The target is an Smr domain-containing protein, or possibly one domain of it. Its site combines an exposed strand with neighbouring helices and loops that carry aromatic and charged side chains. The binder is a 71-residue minibinder. All structures and binding outcomes here are computed predictions rather than measurements.

Target sequence: MASKPRFIMCTCTGECPGFKNVNFWKLLNFVRNELDVEYAVIHPQLCVDDGERFLEDLLRPEVKLVIGACDPRMQKKMLRDAFEKKGIAFEDAVVALDLRNMTTEEAMAKVKEAMDGTRNE

Starting binder: NELEEVADELQKKIDSKDEKALKKLKKKGMKILYRKAKKGEDVDDKILVRVLKLLRKASGGHSFGIILKPN

Computed backbone of the complex, before any changes:
């Protein structure tokens, strides 16, 4: 049986207006308690040195990450180096979700859809 | 508010560069967040983001992250 996916919520410093209608704490608790995940993470900014070091410490080759943040293309661009250092292709390890410009309930549904999709792979 | 008090103290010790106090306050802030998650207590998003940013700064460039397991 494959390992349970892990959810990571990046708040993007809290300065992004796209998250104004998302309650991060409620989303985080929904995912960790209602969805079949190993755990959920909240982090203020993954795309800087300490965020990258956090990812390097967390990464394992056979564990899928669902990352809720900004534009998936930007996530890939900004985070790929941390994954490459561990010998992991970003595309293989991450389901990147753009959770901007949605409500808490919409974000919950999007994460659930992504979690259901990882089971079908 | 318990988290706001920790945030205020963290800000003061970051400004004064008191590394020993920062390590202590970081542990306190993380314990409060973990307790609130375990007990199902609400955390206001603005307070949450402020605390996360200050805890990150208090980590001094070391790896930082809040990991919550299912209840």
């Amino acid at each position: 049986m494959a390992s349970k996916p892990r959810f990571i919520m990046c708040t993007c410093t809290g300065e992004c207006p796209g998250f104004k209608n998302v309650n991060f704490w409620k989303l985080l608790n929904f995912v960790r308690n209602e969805l079949d995940v190993e755990y959920a993470v909240i982090h203020p900014q993954l795309c800087v040195d300490d965020g990258e070091r956090f990812l390097e410490d967390l990464l394992r080759p056979e564990v899928k990450l669902v990352i809720g943040a900004c534009d998936p293309r930007m996530q890939k661009k900004m985070l790929r180096d941390a994954f490459e250092k561990k010998g992991i292709a970003f595309e293989d390890a991450v389901v990147a979700l753009d959770l901007r410009n949605m409500t808490t309930e919409e974000a919950m549904a999007k994460v659930k859809e992504a979690m259901d999709g990882t089971r079908n792979e | 508010n318990e988290l706001e008090e920790v945030a205020d103290e963290l800000q003061k010790k970051i400004d004064s560069k008191d590394e020993k106090a920062l390590k202590k306050l970081k542990k306190k802030g993380m314990k409060i967040l973990y307790r609130k998650a375990k007990k199902g207590e609400d955390v206001d998003d603005k307070i949450l983001v402020r605390v996360l940013k200050l805890l990150r700064k208090a980590s001094g460039g070391h790896s930082f992250g809040i990991i919550l397991k299912p209840n």

## Step 1: H62K+S63Y+L68M

Binder His62 grazes the target, Ser63 hydrogen-bonds to target Asp57, and Leu68, in the binder's strand, rests on target Trp25, Leu28 and Arg32. Predicted binding by the variant resembles that of the starting design, which remains the running best. Lys62 stays peripheral, Tyr63 trades the hydrogen bond for contact with target Arg53, and Met68 loses target Leu28.

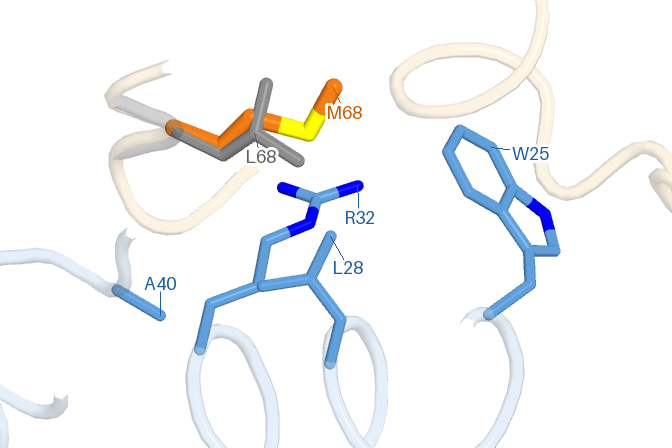
L68M beside target Trp25, Leu28 and Arg32, with the old side chain gray, the new one orange and target residues blue. Throughout, dashed lines are the polar contacts of just the one model drawn; some don't hold up in repeat predictions, and the text doesn't count them.

## Step 2: S63Y+L68M

The same Ser63 and Leu68 contacts are altered, now with His62 intact. Introduced into the binder, the pair leaves predicted affinity about the same and is dropped. Tyr63 lies against target Pro44 and bonds through its backbone to target His43, but binder Phe64 loses those very contacts, suggesting an even exchange.

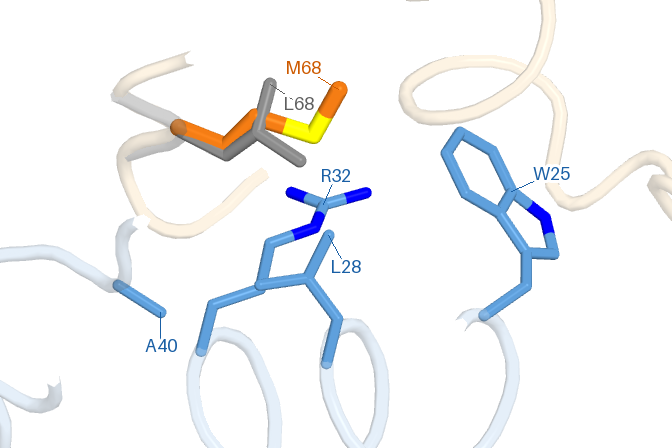
L68M with target Trp25, Leu28, Arg32 and Ala40.

## Step 3: L33F+E41R+V43I

Binder Leu33, in helix 2, and Val43, in the following loop, flank target Trp25, to which the binder's Glu41 backbone bonds. The mutations are predicted to leave the binder about equally potent and are not kept. All three positions still engage the tryptophan, which appears to tolerate larger hydrophobic neighbours.

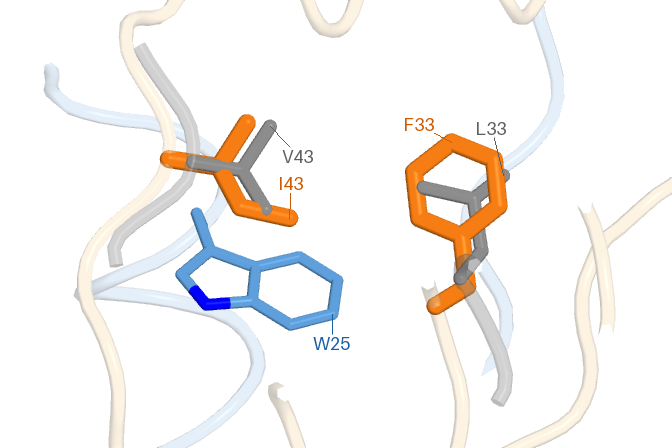
V43I and L33F around target Trp25.

## Step 4: D45Q+L52I+L68M

In binder helix 3, Asp45 bonds to the backbone of target Phe24, and Leu52 covers target Ile42 and Pro44. Binder Leu68 adjoins target Trp25. Modelled binding surpasses that of the running best, and this variant replaces it. Gln45 bonds to the backbones of both target Val22 and Phe24, while Ile52 and Met68 largely keep their predecessors' partners. A longer amide that both donates and accepts hydrogen bonds may suit this exposed backbone, though the step does not isolate it.

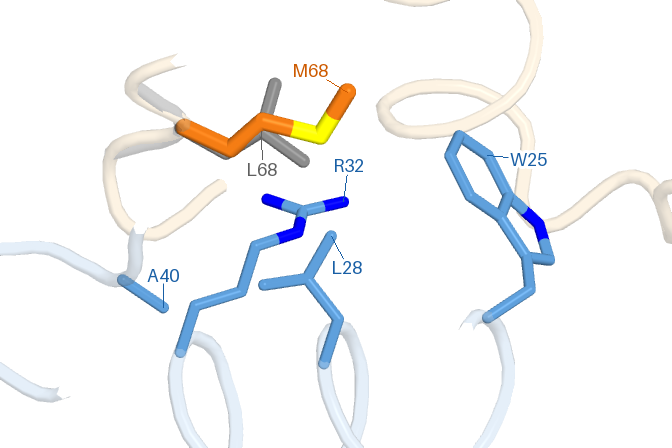
L68M near target Trp25, Leu28 and Ala40.

## Step 5: R56Q

Arg56, in binder helix 3, forms a salt bridge with target Asp50 and touches target Pro44 and Gln45. Computed affinity is conserved, and arginine stays. Gln56 still meets the proline and hydrogen-bonds to the aspartate, so a neutral donor seems sufficient.

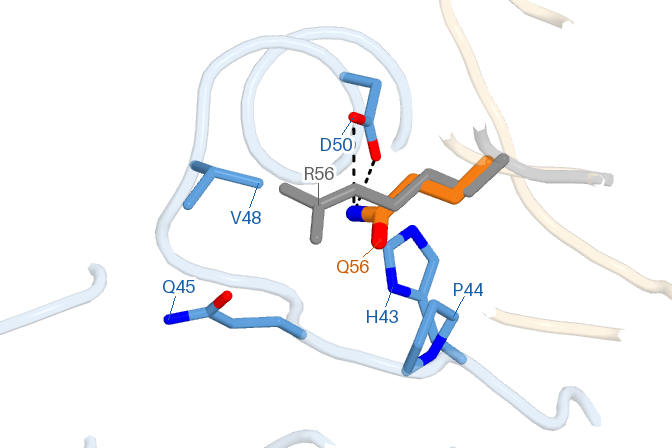
R56Q with target Pro44, Gln45 and Asp50.

## Step 6: A37Y+E41W

Ala37, in binder helix 2, sits against target Trp25, which binder Glu41 engages through its backbone. The pair is expected to make the binder less potent and is discarded. Tyr37 adds packing and a hydrogen bond to target Arg32, while binder Pro70 loses that arginine and Trp41 gains nothing. Added bulk may displace the binder's tail.

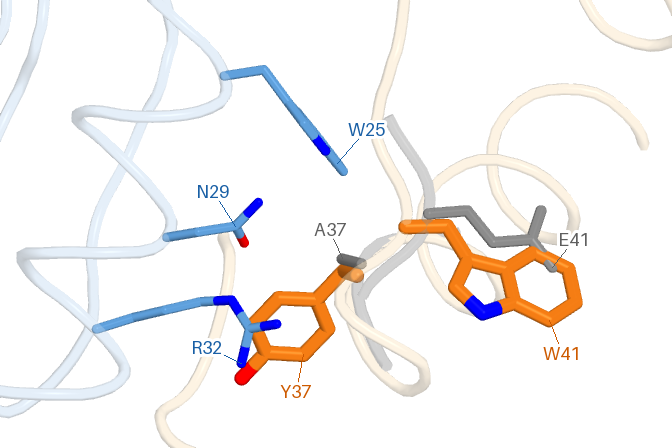
A37Y and E41W beside target Trp25, Asn29 and Arg32.

## Step 7: L33F+Q45M+P70D

Binder Leu33 touches target Trp25, Gln45 holds the target backbone, and Pro70 leans on target Arg32. Predicted binding trails that of the running best, which stands. Met45 lies along target Asn23, Phe24 and Trp25 without the amide's hydrogen bonds, and Asp70 scarcely reaches the arginine despite its opposite charge. Either loss could contribute.

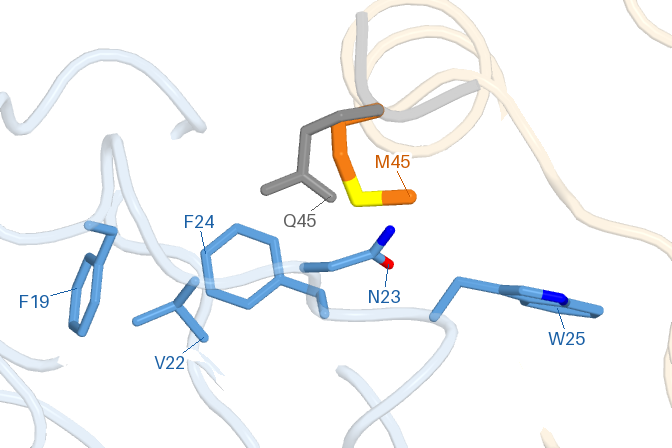
Q45M with target Val22, Asn23, Phe24 and Trp25.

## Step 8: L48F+F64L

Leu48, in binder helix 3, contacts target Phe24 and Trp25, while binder loop residue Phe64 covers target His43, Pro44 and Asp50. Together the mutations give a similar modelled affinity, and neither is retained. Phe48 extends to target Ile42, but Leu64 gives up the ring's packing, so gain and loss may cancel.

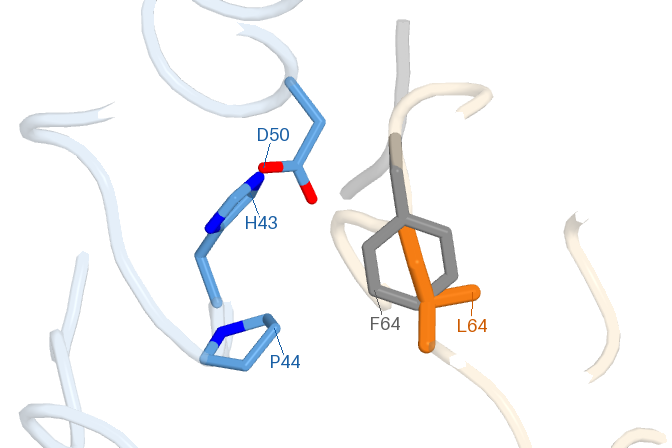
F64L beside target His43, Pro44 and Asp50.

## Step 9: I67R

Ile67, in the binder's strand, lies against target Tyr39 and Phe54. I67R is predicted to leave potency much as it was, so isoleucine remains. Arg67 hydrogen-bonds to the tyrosine and rests on it and target Val41, its aliphatic stem perhaps standing in for isoleucine.

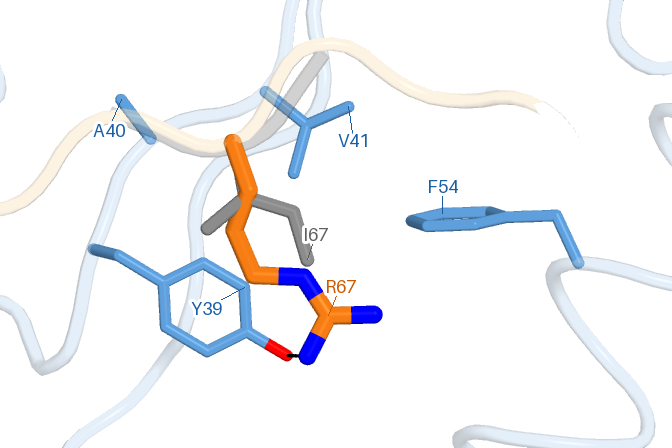
I67R with target Tyr39, Val41 and Phe54.

## Step 10: L48F+G65A

Binder Leu48 meets target Phe24 and Trp25, while Gly65, just before the binder's strand, only brushes the surface around target His43 and Phe54. Computed binding exceeds that of the running best, and both mutations are carried forward. Phe48 again reaches target Ile42, and the Ala65 methyl settles against target His43 and Phe54. Better hydrophobic filling with binder Phe64 preserved is a plausible reason, although neither mutation is tested alone.

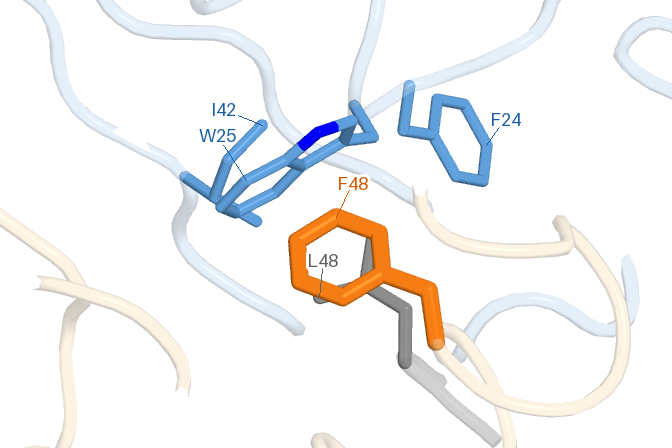
L48F among target Phe24, Trp25 and Ile42.

## Step 11: K36Q+N71E

Lys36, in binder helix 2, lies on target Trp25, and the binder's terminal Asn71 hydrogen-bonds to target Arg32. Predicted affinity is severely compromised, and the pair is rejected. Glu71 gains a salt bridge to that arginine, but Gln36 all but leaves the tryptophan, and the backbones of binder Ala37 and Glu41 switch partners. Disturbance around target Trp25 may outweigh the new charge pair.

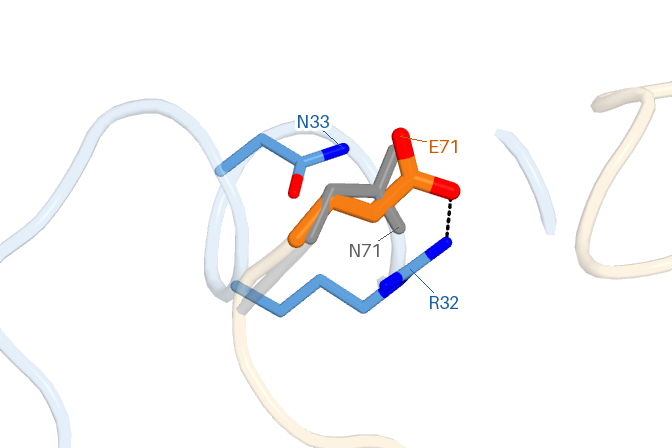
N71E with target Arg32 and Asn33.

## Step 12: Q45D+M68L

Two starting residues return, replacing binder Gln45, bonded to target Val22 and Phe24, and Met68, beside target Trp25. The binder is expected to be less potent, so the running best holds. Leu68 reproduces methionine's contacts, whereas Asp45 loses the bond to target Val22. This points to position 45 without proving it responsible.

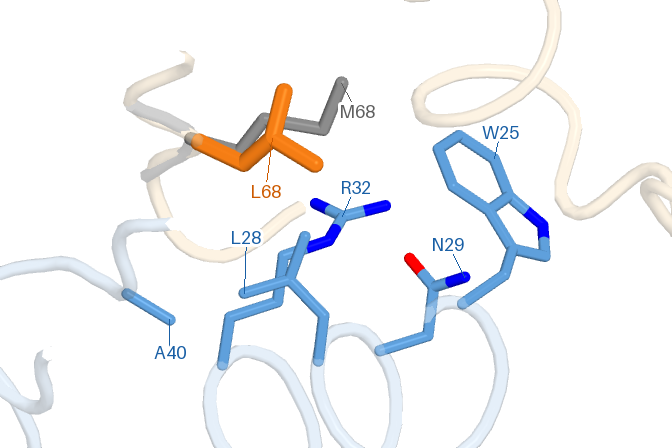
M68L with target Trp25, Leu28 and Arg32.

## Step 13: S63Y

Binder Ser63 now touches target Asp50 and bonds to its backbone. Predicted binding by the S63Y variant surpasses that of the running best, and it takes over. The ring spreads across target Asp50, Arg53, Phe54 and Asp57, with a hydrogen bond to the last. Tyrosine does not sit this way in steps 1 and 2, so its benefit probably depends on the surrounding binder sequence.

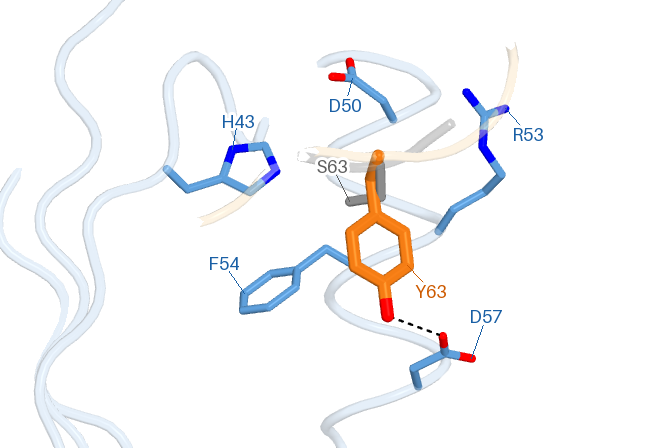
S63Y against target Asp50, Arg53, Phe54 and Asp57.

## Step 14: Q45V+G61T+N71A

Binder Gln45 bonds to the target backbone, Gly61 through its own backbone to target Arg53, and Asn71 to target Arg32. Modelled affinity falls sharply, and the mutations are dropped. Those bonds vanish, Val45 nestles among target Thr11, Gly14, Phe24 and Trp25, and binder Leu33 and Ala37 leave the tryptophan. Losing polar anchors apparently lets the binder shift.

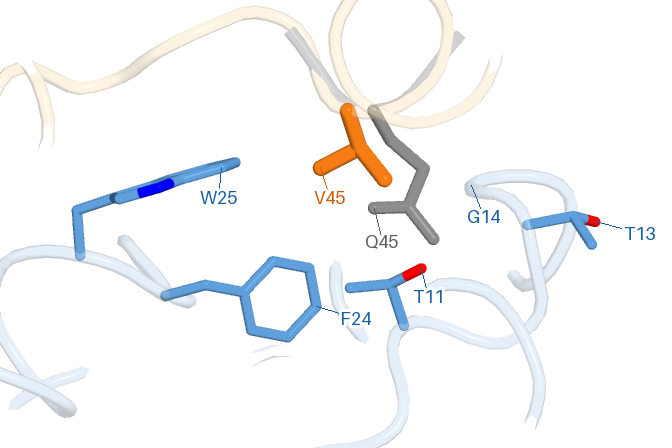
Q45V near target Thr11, Gly14, Phe24 and Trp25, with the old binder laid onto the new pose.

## Step 15: Q45M

Only binder Gln45 changes, the residue bridging the backbones of target Val22 and Phe24. Q45M is predicted to render the binder far less potent, and glutamine stays. Met45 touches target Thr11 and Phe24 without those bonds, while binder Leu33 and Phe48 lose target Trp25 and Phe24, respectively. The amide probably holds both binder helices in register, consistent with steps 7, 12 and 14.

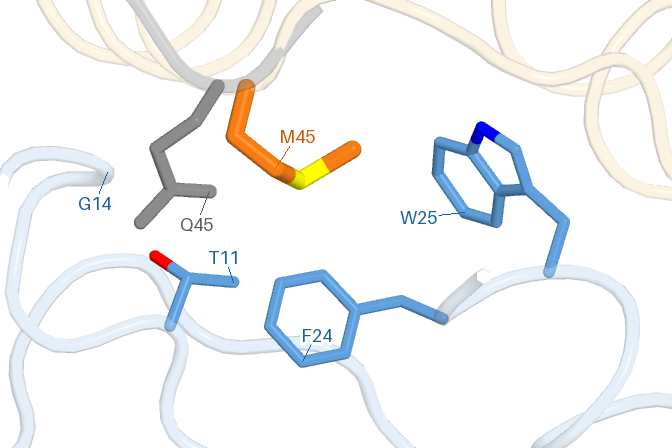
Q45M near target Thr11 and Phe24, with the old binder superposed on the new pose.

## Step 16: A37L+E41L+Y63N

Binder Ala37 and Glu41 border target Trp25, and Tyr63 spans the target helix from Asp50 to Asp57. Computed binding lags far behind that of the running best, which is retained. Leu37 reaches target Leu28, Leu41 keeps its backbone bond, Asn63 moves toward target His43 and Pro44, and binder Arg56 loses its salt bridge. Both the missing ring and crowding at position 37 could be responsible.

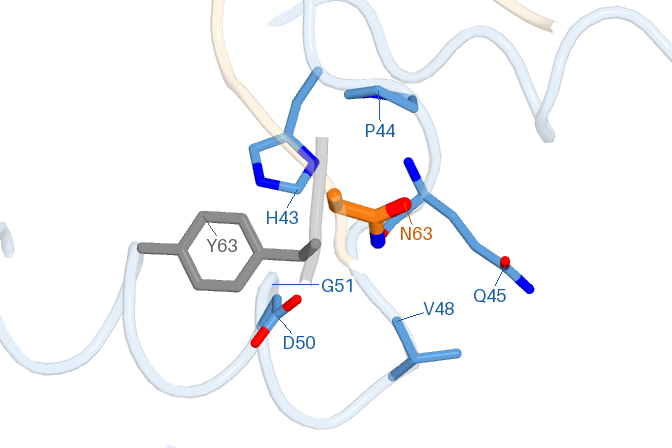
Y63N near target His43, Pro44, Gln45 and Asp50, with the old binder overlaid on the new pose.

## What the predictions favor

The best design comes from step 13 and carries D45Q+L48F+L52I+S63Y+G65A+L68M. Its predicted binding is far better than the starting binder's, and its interface is modelled with confidence.

Final binder: NELEEVADELQKKIDSKDEKALKKLKKKGMKILYRKAKKGEDVDQKIFVRVIKLLRKASGGHYFAIIMKPN

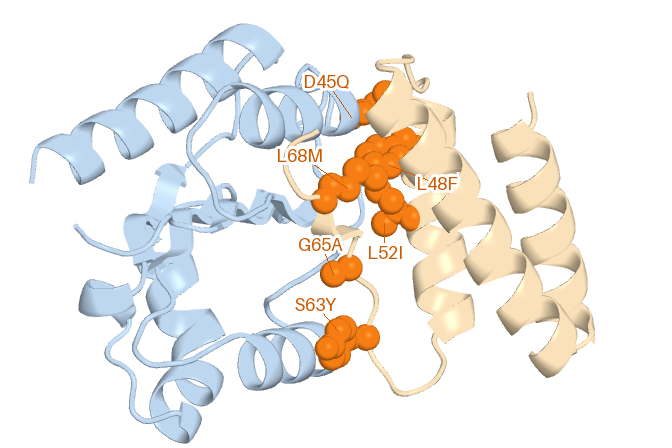
The final complex, with the target pale blue, the binder pale orange and side chains that differ from the start as orange spheres.

The predictions favor a binder that surrounds target Trp25 with nonpolar surface, here from positions 33, 36, 37, 43, 48 and 68, and pairs its strand with the backbone of target Ala40 and Ile42. The clearest side-chain preferences are glutamine at binder position 45, bonding to exposed target backbone, and, in this sequence context, tyrosine at 63, lying along the target helix. Phenylalanine at 48 and alanine at 65 are favored as a pair. Binder position 56 accepts a charged or neutral donor, and 67 takes isoleucine or arginine, while the separate contributions of Ile52 and Met68 remain unresolved.

The main change to avoid is a hydrophobic residue at binder position 45. On the less direct evidence of combined mutations, the predictions also disfavor bulky replacements at 37 and 41, and giving up Lys36 and Asn71, even in exchange for a new salt bridge.